The target was a DUF1311 domain-containing protein from Pseudomonadota.

Target sequence: MKRFIPVLFCLLAVPAQALDCRQASSTPDIEQCARMTQEKTEQQLNTVYRRVLKQVEAVSANPETEEQGALKKNFIEAQRLWVKFREADCRNVYSYWSGGTIRGTMYLGCMQSRAEQRIKELQQFVENQ

Starting nanobody, numbered sequentially along the chain: QVQLQQSGGGLVQAGGSLRLSCAASGRTSSIYIVGWFRQAPGKEREFVGGIFISIGLTTYADSVRGRFTISRDDAKATVYLQMNSLKPEDTAVYYCATTLEPGTGFSPENMAIWGQGTQVTVSS

Predicted starting complex, target first:
């Protein structure tokens, strides 16, 4: 009873190389790097939003004015509208580039750039208050 | 008013394939992303991959990239996770999930609506 061991062909499989985004040059690799950056910025956005919302909640929990009492609700609504705006705006970027192979990268760049700007706006909201 | 119903899963030998389904119902026009997550016994829930619904763009965790593929069928309001070249390490309960505004992105703490979970078991 002799078994052929196909292990040699499995050992010839090229191991997956870690993507180096400083050197990415193919369209699939550039898009993957854009995904990674967008995901990181999105995590940062959610962290900043939750931190600022906590300060807004403190104001609305012990308001000195009727407007401060409504602040939490209106602040959450503003962020909901911003999320809807970003999705619509970045869909337009994707559609504009739909004839090319880079359309996914352009969409991700839009989503990420909008998130970076929103992070700054959210941070400034509590710094200017 | 969004619900996610999962199907698929089961037992498969290493190297095999499975396809999971995540069917959305209710106010599905408010769904921007669908994420797939998994939780192995004694471990934290981890991201597997996701899709931006409006454009069909997909993203994957490094551990599954090249083996798993996410697709959608808009007519059925269903997202699929095609799992190929399965390994014993892929054994977990798999969940699909989506956000509700203002939560965004694929972090599990931002997910508001979860499917019921589907067991995937990969034997060696």
């Amino acid at each position: 009873m002799k078994r052929f061991i196909p292990v040699l062909f499995c050992l010839l499989a090229v191991p997956a190389q870690a993507l180096d985004c400083r050197q990415a040059s193919s369209t699939p690799d550039i898009e993957q790097c854009a995904r990674m950056t967008q995901e990181k910025t999105e995590q940062q956005l959610n962290t900043v939003y939750r931190r600022v919302l906590k300060q807004v909640e403190a104001v609305s929990a012990n308001p000195e004015t009727e407007e401060q009492g409504a602040l939490k609700k209106n602040f959450i609504e503003a962020q909901r509208l911003w999320v809807k705006f970003r999705e619509a705006d970045c869909r337009n970027v994707y559609s504009y580039w739909s004839g090319g192979t880079i359309r996914g990268t352009m969409y991700l760049g839009c989503m990420q750039s909008r998130a970076e700007q929103r992070i700054k706006e959210l941070q400034q909201f509590v710094e200017n208050q | 008013q969004v619900q996610l119903q999962q199907s698929g899963g089961g037992l498969v030998q290493a190297g095999g394939s499975l396809r999971l389904s995540c069917a959305a119902s209710g106010r599905t026009s408010s769904i921007y992303i669908v994420g797939w997550f998994r939780q192995a016994p004694g471990k934290e829930r981890e991201f597997v991959g996701g899709i931006f619904i409006s454009i069909g763009l997909t993203t994957y965790a490094d551990s599954v990239r090249g083996r798993f593929t996410i697709s959608r069928d808009d007519a059925k309001a269903t997202v699929y996770l095609q799992m190929n070249s399965l390994k014993p390490e892929d054994t977990a309960v798999y969940y699909c999930a989506t956000t509700l505004e203002p939560g965004t992105g694929f972090s599990p703490e931002n997910m508001a609506i979860w499917g019921q979970g589907t067991q995937v078991t990969v034997s060696s």

None of these binders was made or tested, and all structures and binding effects are predictions.

## Step 1: p.Glu109Asp

Binder Glu109, in CDR3, only grazed target Arg50. Shortening it to aspartate left predicted binding about the same, and the starting sequence remained the working design. Asp109 also grazed Arg50, while binder Thr104 lost its side-chain hydrogen bond to target Asn46. Side-chain length probably mattered little at so marginal a contact.

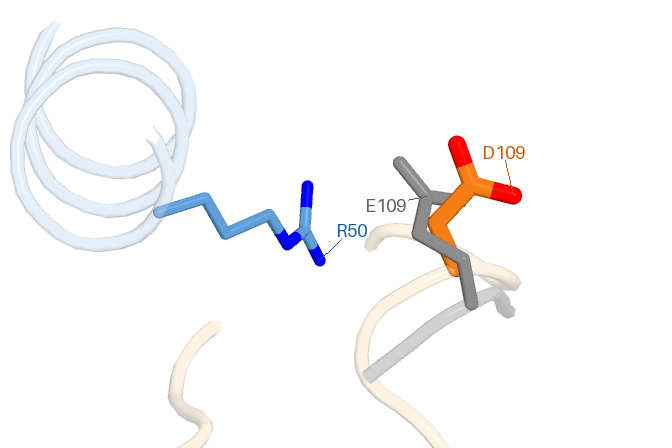
The p.Glu109Asp change beside target Arg50, with the old side chain in gray, the new one in orange and target residues in blue. Only one of the repeated predictions is pictured each time, with dashes for its possible hydrogen bonds; the discussion ignores those that don't recur across predictions.

## Step 2: p.Gly103Pro

Binder Gly103, in CDR3, made minimal contact with target Asn46. Computed binding held steady with proline, which was not adopted. Pro103 lay against target Asn46, Tyr49 and Arg50, but the side chain of binder Thr104 no longer hydrogen-bonded to Asn46. The gain and loss may have cancelled.

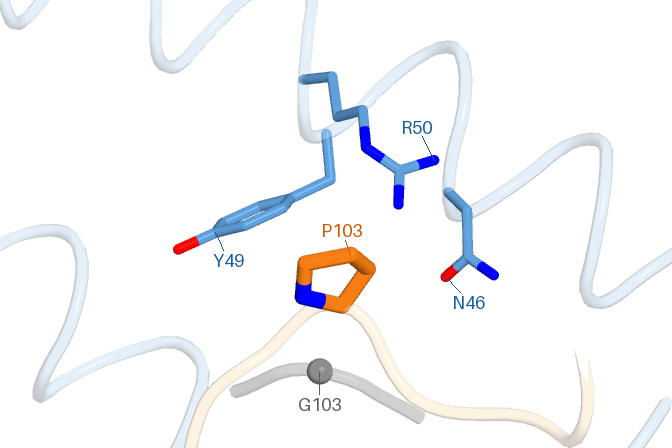
The p.Gly103Pro change with target Asn46, Tyr49 and Arg50.

## Step 3: p.Leu57Asp

In CDR2, binder Leu57 rested against target Leu108. Aspartate was predicted to weaken binding greatly and was discarded. The variant could not be placed reliably on the target, but a short, charged side chain plausibly made a poor partner for the nonpolar leucine.

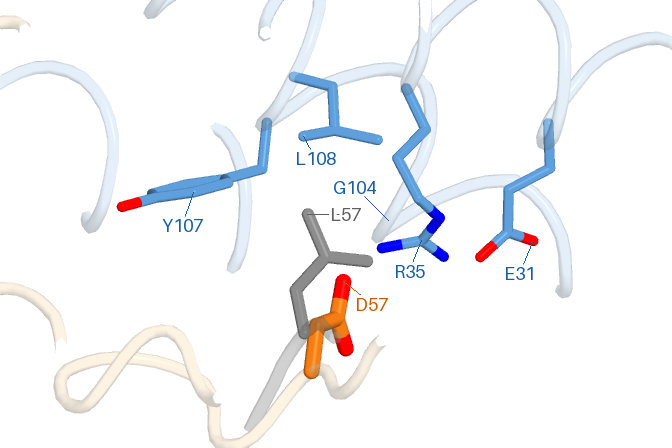
The p.Leu57Asp change with target Glu31, Arg35, Gly104, Tyr107 and Leu108.

## Step 4: p.Tyr32Trp + p.Gly105Ala

Binder Tyr32, in CDR1, contacted target Val83 and Glu87, and binder Gly105, in CDR3, brushed target Glu42. Predicted binding was weaker with both enlarged, so neither change was kept. The new contacts were uncertain. Added bulk or lost glycine flexibility could have been responsible, and the two changes were not tried separately.

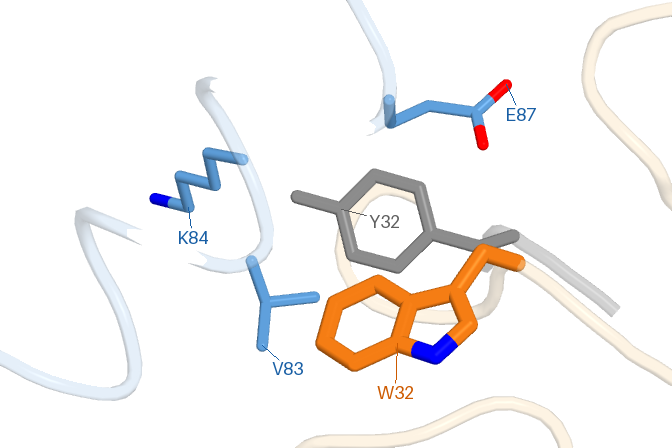
The p.Tyr32Trp change with target Val83, Lys84 and Glu87.

## Step 5: p.Leu57Lys

Lysine replaced binder Leu57, the CDR2 neighbor of target Leu108. Computed binding went down sharply, and leucine stayed. No dependable binding geometry emerged. Since both charges fared badly, the likely problem was the loss of hydrophobic character.

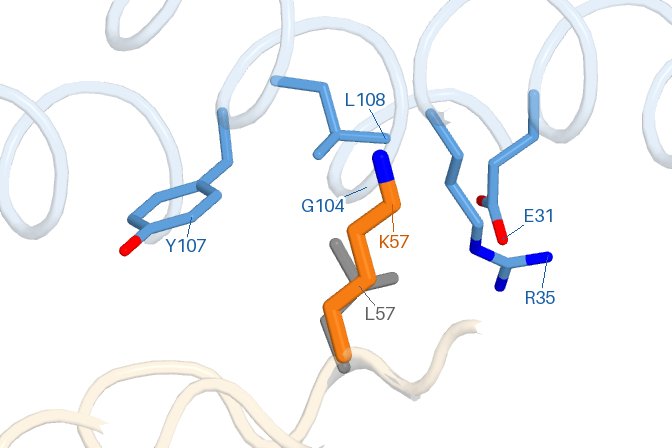
The p.Leu57Lys variant laid onto the earlier design's pose, with target Glu31, Arg35, Gly104, Tyr107 and Leu108.

## Step 6: p.Ser107Pro

Binder Ser107, in CDR3, lightly touched target Gln43. Proline was expected to reduce affinity substantially and was rejected. The modelled complex was too uncertain to assign contacts. Proline restricts the backbone and lacks an amide hydrogen, so it may have distorted the loop or ruled out a backbone hydrogen bond.

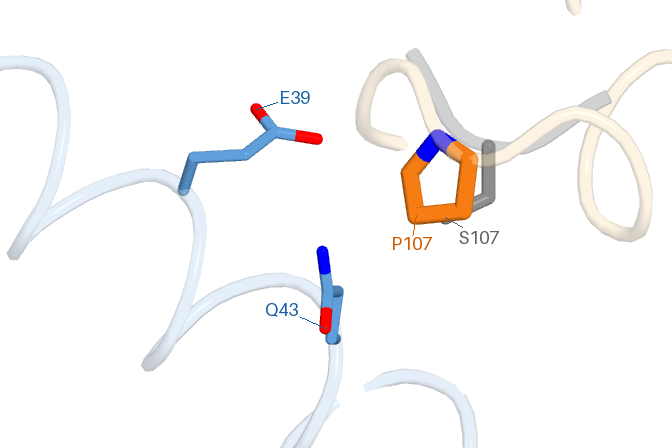
The p.Ser107Pro change with target Glu39 and Gln43.

## Step 7: p.Asn110Tyr

Binder Asn110, in CDR3, sat against target Asn46 and hydrogen-bonded to Arg50. Tyrosine was predicted to weaken binding, and the working design kept asparagine. The variant's placement was unresolved, although a large ring may have been unable to reproduce the compact amide's polar contact.

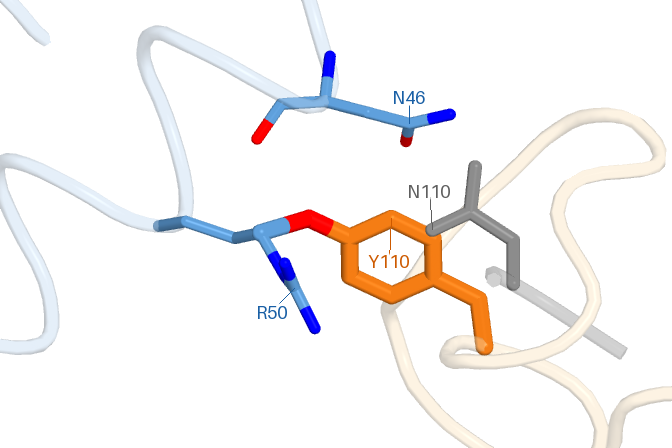
The p.Asn110Tyr change with target Asn46 and Arg50.

## Step 8: p.Ile55Val

Binder Ile55, in CDR2, lay against target Tyr94 and Tyr107. With valine, predicted binding was stronger, and this variant became the working design. Val55 retained both tyrosine contacts and added target Arg91. Binder Leu57 also reached target Gly104, and binder Ser107 formed a hydrogen bond to target Glu39. The smaller, still hydrophobic side chain may have let the nanobody settle more closely.

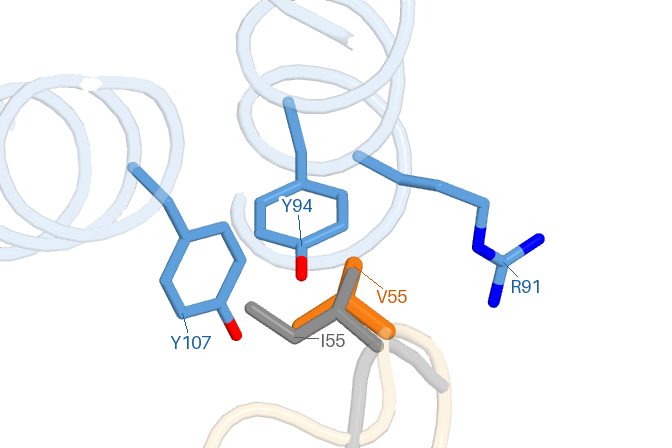
The p.Ile55Val change with target Arg91, Tyr94 and Tyr107.

## Step 9: p.Phe52Tyr + p.Gly103Ile

Binder Phe52, in CDR2, contacted target Tyr107 and Leu108, whereas binder Gly103 scarcely reached target Asn46. Computed binding went up, and both changes were carried forward.

Tyr52 preserved the ring contacts and added a hydrogen bond to target Gln38, while Ile103 nestled against target Asn46 and Tyr49. Relative to the previous working design, binder Thr58 gained a backbone hydrogen bond to target Arg35. Binder Thr104 lost its hydrogen bond to target Glu42 and its contact with Val83. The new hydroxyl, the added nonpolar surface or both could have supplied the benefit.

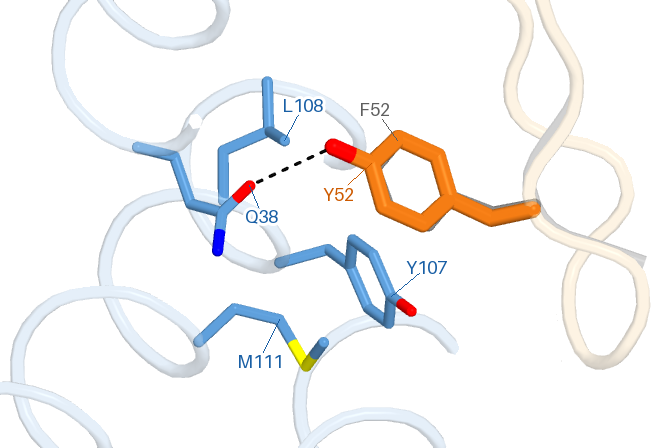
The p.Phe52Tyr change with target Gln38, Tyr107, Leu108 and Met111.

## Step 10: p.Thr104Val

Binder Thr104, in CDR3, touched target Glu42 and hydrogen-bonded through its backbone to Asn46. The similarly shaped valine was expected to reduce affinity and was not retained. Val104 kept both interactions and added target Val83. Elsewhere, binder Ser54 met target Glu87, but binder Tyr52 lost its hydrogen bond to target Gln38. That loss, or a methyl replacing a hydroxyl near the acidic Glu42, may have outweighed the extra packing.

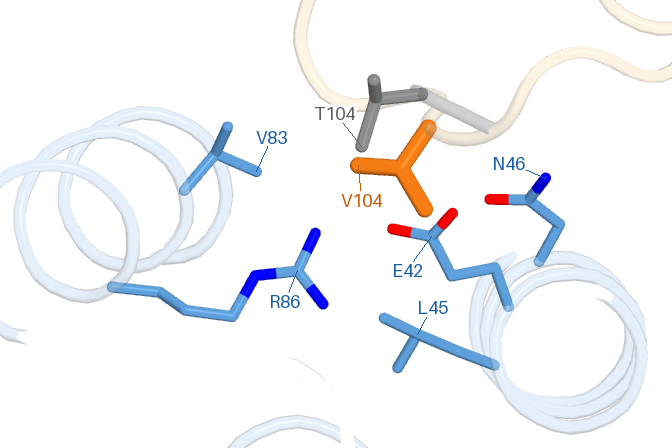
The p.Thr104Val change with target Glu42, Leu45, Asn46, Val83 and Arg86.

## Step 11: p.Val55Asn

Binder Val55 sat among target Arg91, Tyr94 and Tyr107. Predicted binding was weaker with asparagine, so valine remained.

Asn55 hydrogen-bonded to target Tyr107, to the backbone of Glu87 and, through its own backbone, to Arg91. It still lay against Arg91 but no longer packed with the tyrosines. Binder Phe47, Tyr52 and Leu57 gained contacts with target Arg35, Met111 and Arg91, respectively. However, binder Tyr32 lost target Glu87, and binder Tyr52 lost target Gln38 and Leu108. The new hydrogen bonds apparently did not repay the cost of burying a polar group and disturbing the hydrophobic fit.

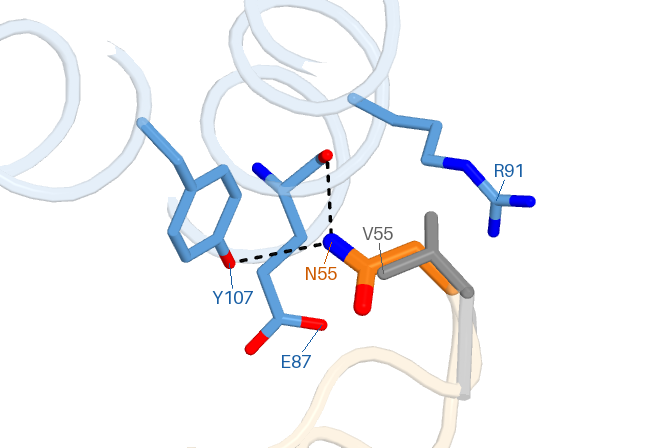
The p.Val55Asn change, with the old binder laid onto the new pose, beside target Glu87, Arg91 and Tyr107.

## Step 12: p.Val55Ile + p.Leu57Phe

Binder Val55 contacted target Arg91, Tyr94 and Tyr107, and binder Leu57 contacted target Gly104, Tyr107 and Leu108. Together the changes had no clear effect on computed binding, and the working design stood. Ile55 kept valine's partners, while Phe57 added target Glu31 and Tyr94. Binder Tyr52 lost target Leu108, and binder Thr58 lost its backbone hydrogen bond to target Arg35. The ring's broader packing may have offset these losses and the return to isoleucine, although phenylalanine was not tried alone.

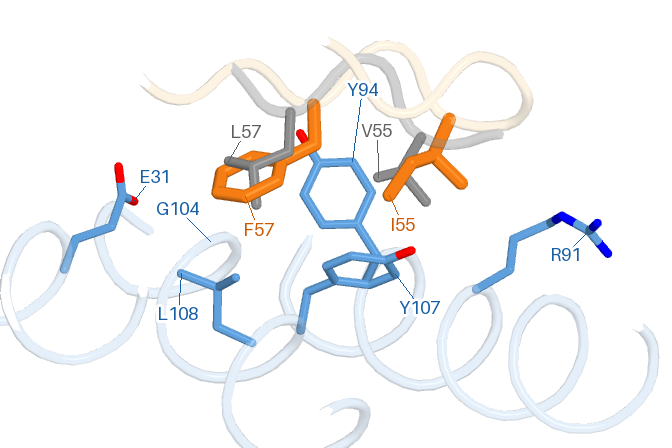
The p.Val55Ile + p.Leu57Phe changes with target Glu31, Arg91, Tyr94, Gly104, Tyr107 and Leu108.

## Step 13: p.Thr59Val

In the working design, CDR2 residue Thr59 leaned on target Arg35. Valine was predicted to strengthen binding and was adopted. Val59 kept the same partner, and binder Thr58 lost its backbone hydrogen bond to that arginine, so the contacts did not explain the gain. A nonpolar side chain may have better suited the aliphatic stem of Arg35.

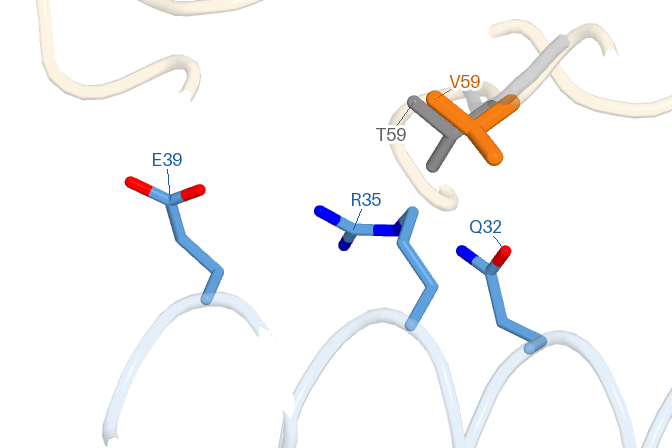
The p.Thr59Val change with target Gln32, Arg35 and Glu39.

## Step 14: p.Ile103Pro + p.Ser107Arg

Binder Ile103 rested on target Asn46 and Tyr49. Binder Ser107 hydrogen-bonded to target Glu39 and Gln43 through its side chain, and to Glu39 through its backbone. Predicted binding was far weaker with the pair, which was discarded. Pro103 touched Asn46 and target Arg50 but not Tyr49, and Arg107 lay against Gln43 with none of serine's hydrogen bonds. The lost Tyr49 packing and the lost anchoring at Glu39 may both have contributed.

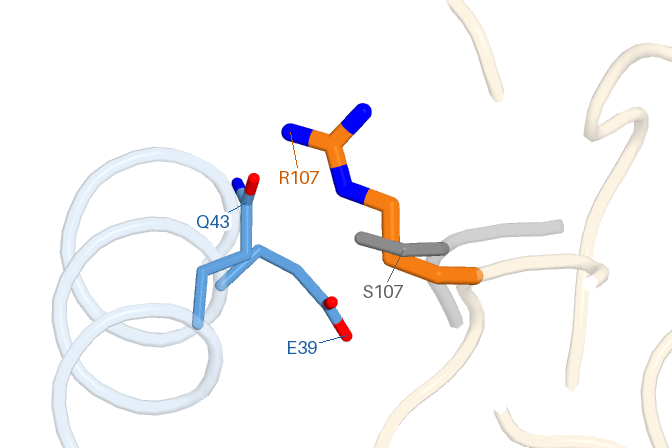
The p.Ser107Arg change with target Glu39 and Gln43.

## Step 15: p.Ser107Tyr

Tyrosine replaced binder Ser107, the hydrogen-bonding partner of target Glu39 and Gln43. Expected affinity was essentially unchanged, and serine was kept. The new ring lay against both residues without those bonds, and binder Asn110 gained a hydrogen bond to target Asn46. These contacts probably compensated, suggesting that serine's bonds were replaceable.

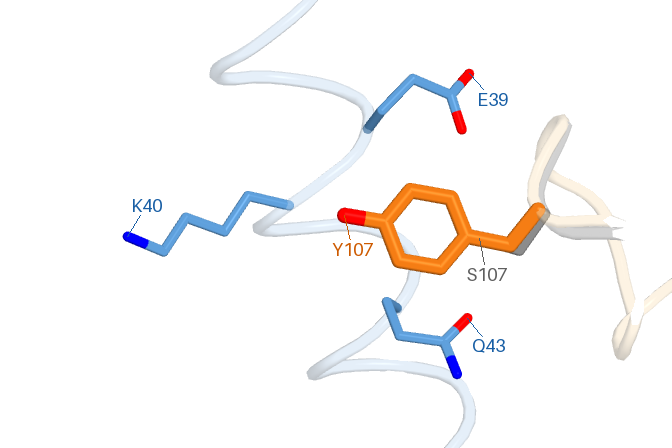
The binder's p.Ser107Tyr change with target Glu39, Lys40 and Gln43.

## Final design

The best design, reached in step 13, carried p.Phe52Tyr + p.Ile55Val + p.Thr59Val + p.Gly103Ile. Its predicted binding was far stronger than that of the starting nanobody, and its interface was modelled with confidence.

Final sequence: QVQLQQSGGGLVQAGGSLRLSCAASGRTSSIYIVGWFRQAPGKEREFVGGIYISVGLTVYADSVRGRFTISRDDAKATVYLQMNSLKPEDTAVYYCATTLEPITGFSPENMAIWGQGTQVTVSS

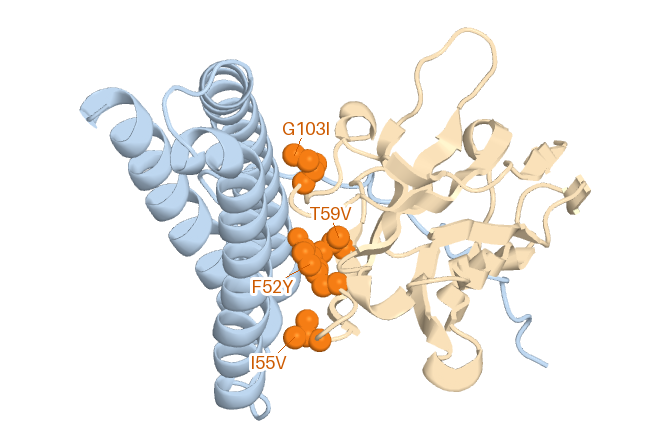
The whole final complex, with the target in pale blue, the binder in pale orange and side chains that differ from the start as orange spheres.

## What the predictions favored

The predictions favored a hydrophobic CDR2 face against target Tyr94, Tyr107 and Leu108. On the binder, this meant a compact valine at 55 and a nonpolar residue such as leucine at 57, supported by valine at 59 against target Arg35. Tyrosine at 52, bonding to target Gln38, and isoleucine at 103, against target Asn46 and Tyr49, were favored as a pair.

Along the polar target helix from Glu39 to Arg50, the predictions favored keeping the binder's small polar Thr104 and Asn110, while binder position 107 accepted serine or tyrosine. Binder Tyr32 covered target Val83 and Glu87. The final model also placed binder Pro102 against target Tyr49, Gln79 and Arg80, and framework Tyr60, Asp62 and Arg65 against target Gln32, with Arg65 forming a salt bridge to target Asp29. Pro102 and these framework residues were never varied.

The binder changes to avoid were a charge at 57, asparagine at 55, valine at 104, proline at 107 and tyrosine at 110, along with the pairs p.Tyr32Trp + p.Gly105Ala and p.Ile103Pro + p.Ser107Arg. Extra hydrogen bonds or packing did not reliably raise computed binding, which appeared to depend more on matching each side chain's size and polarity to the patch it faced.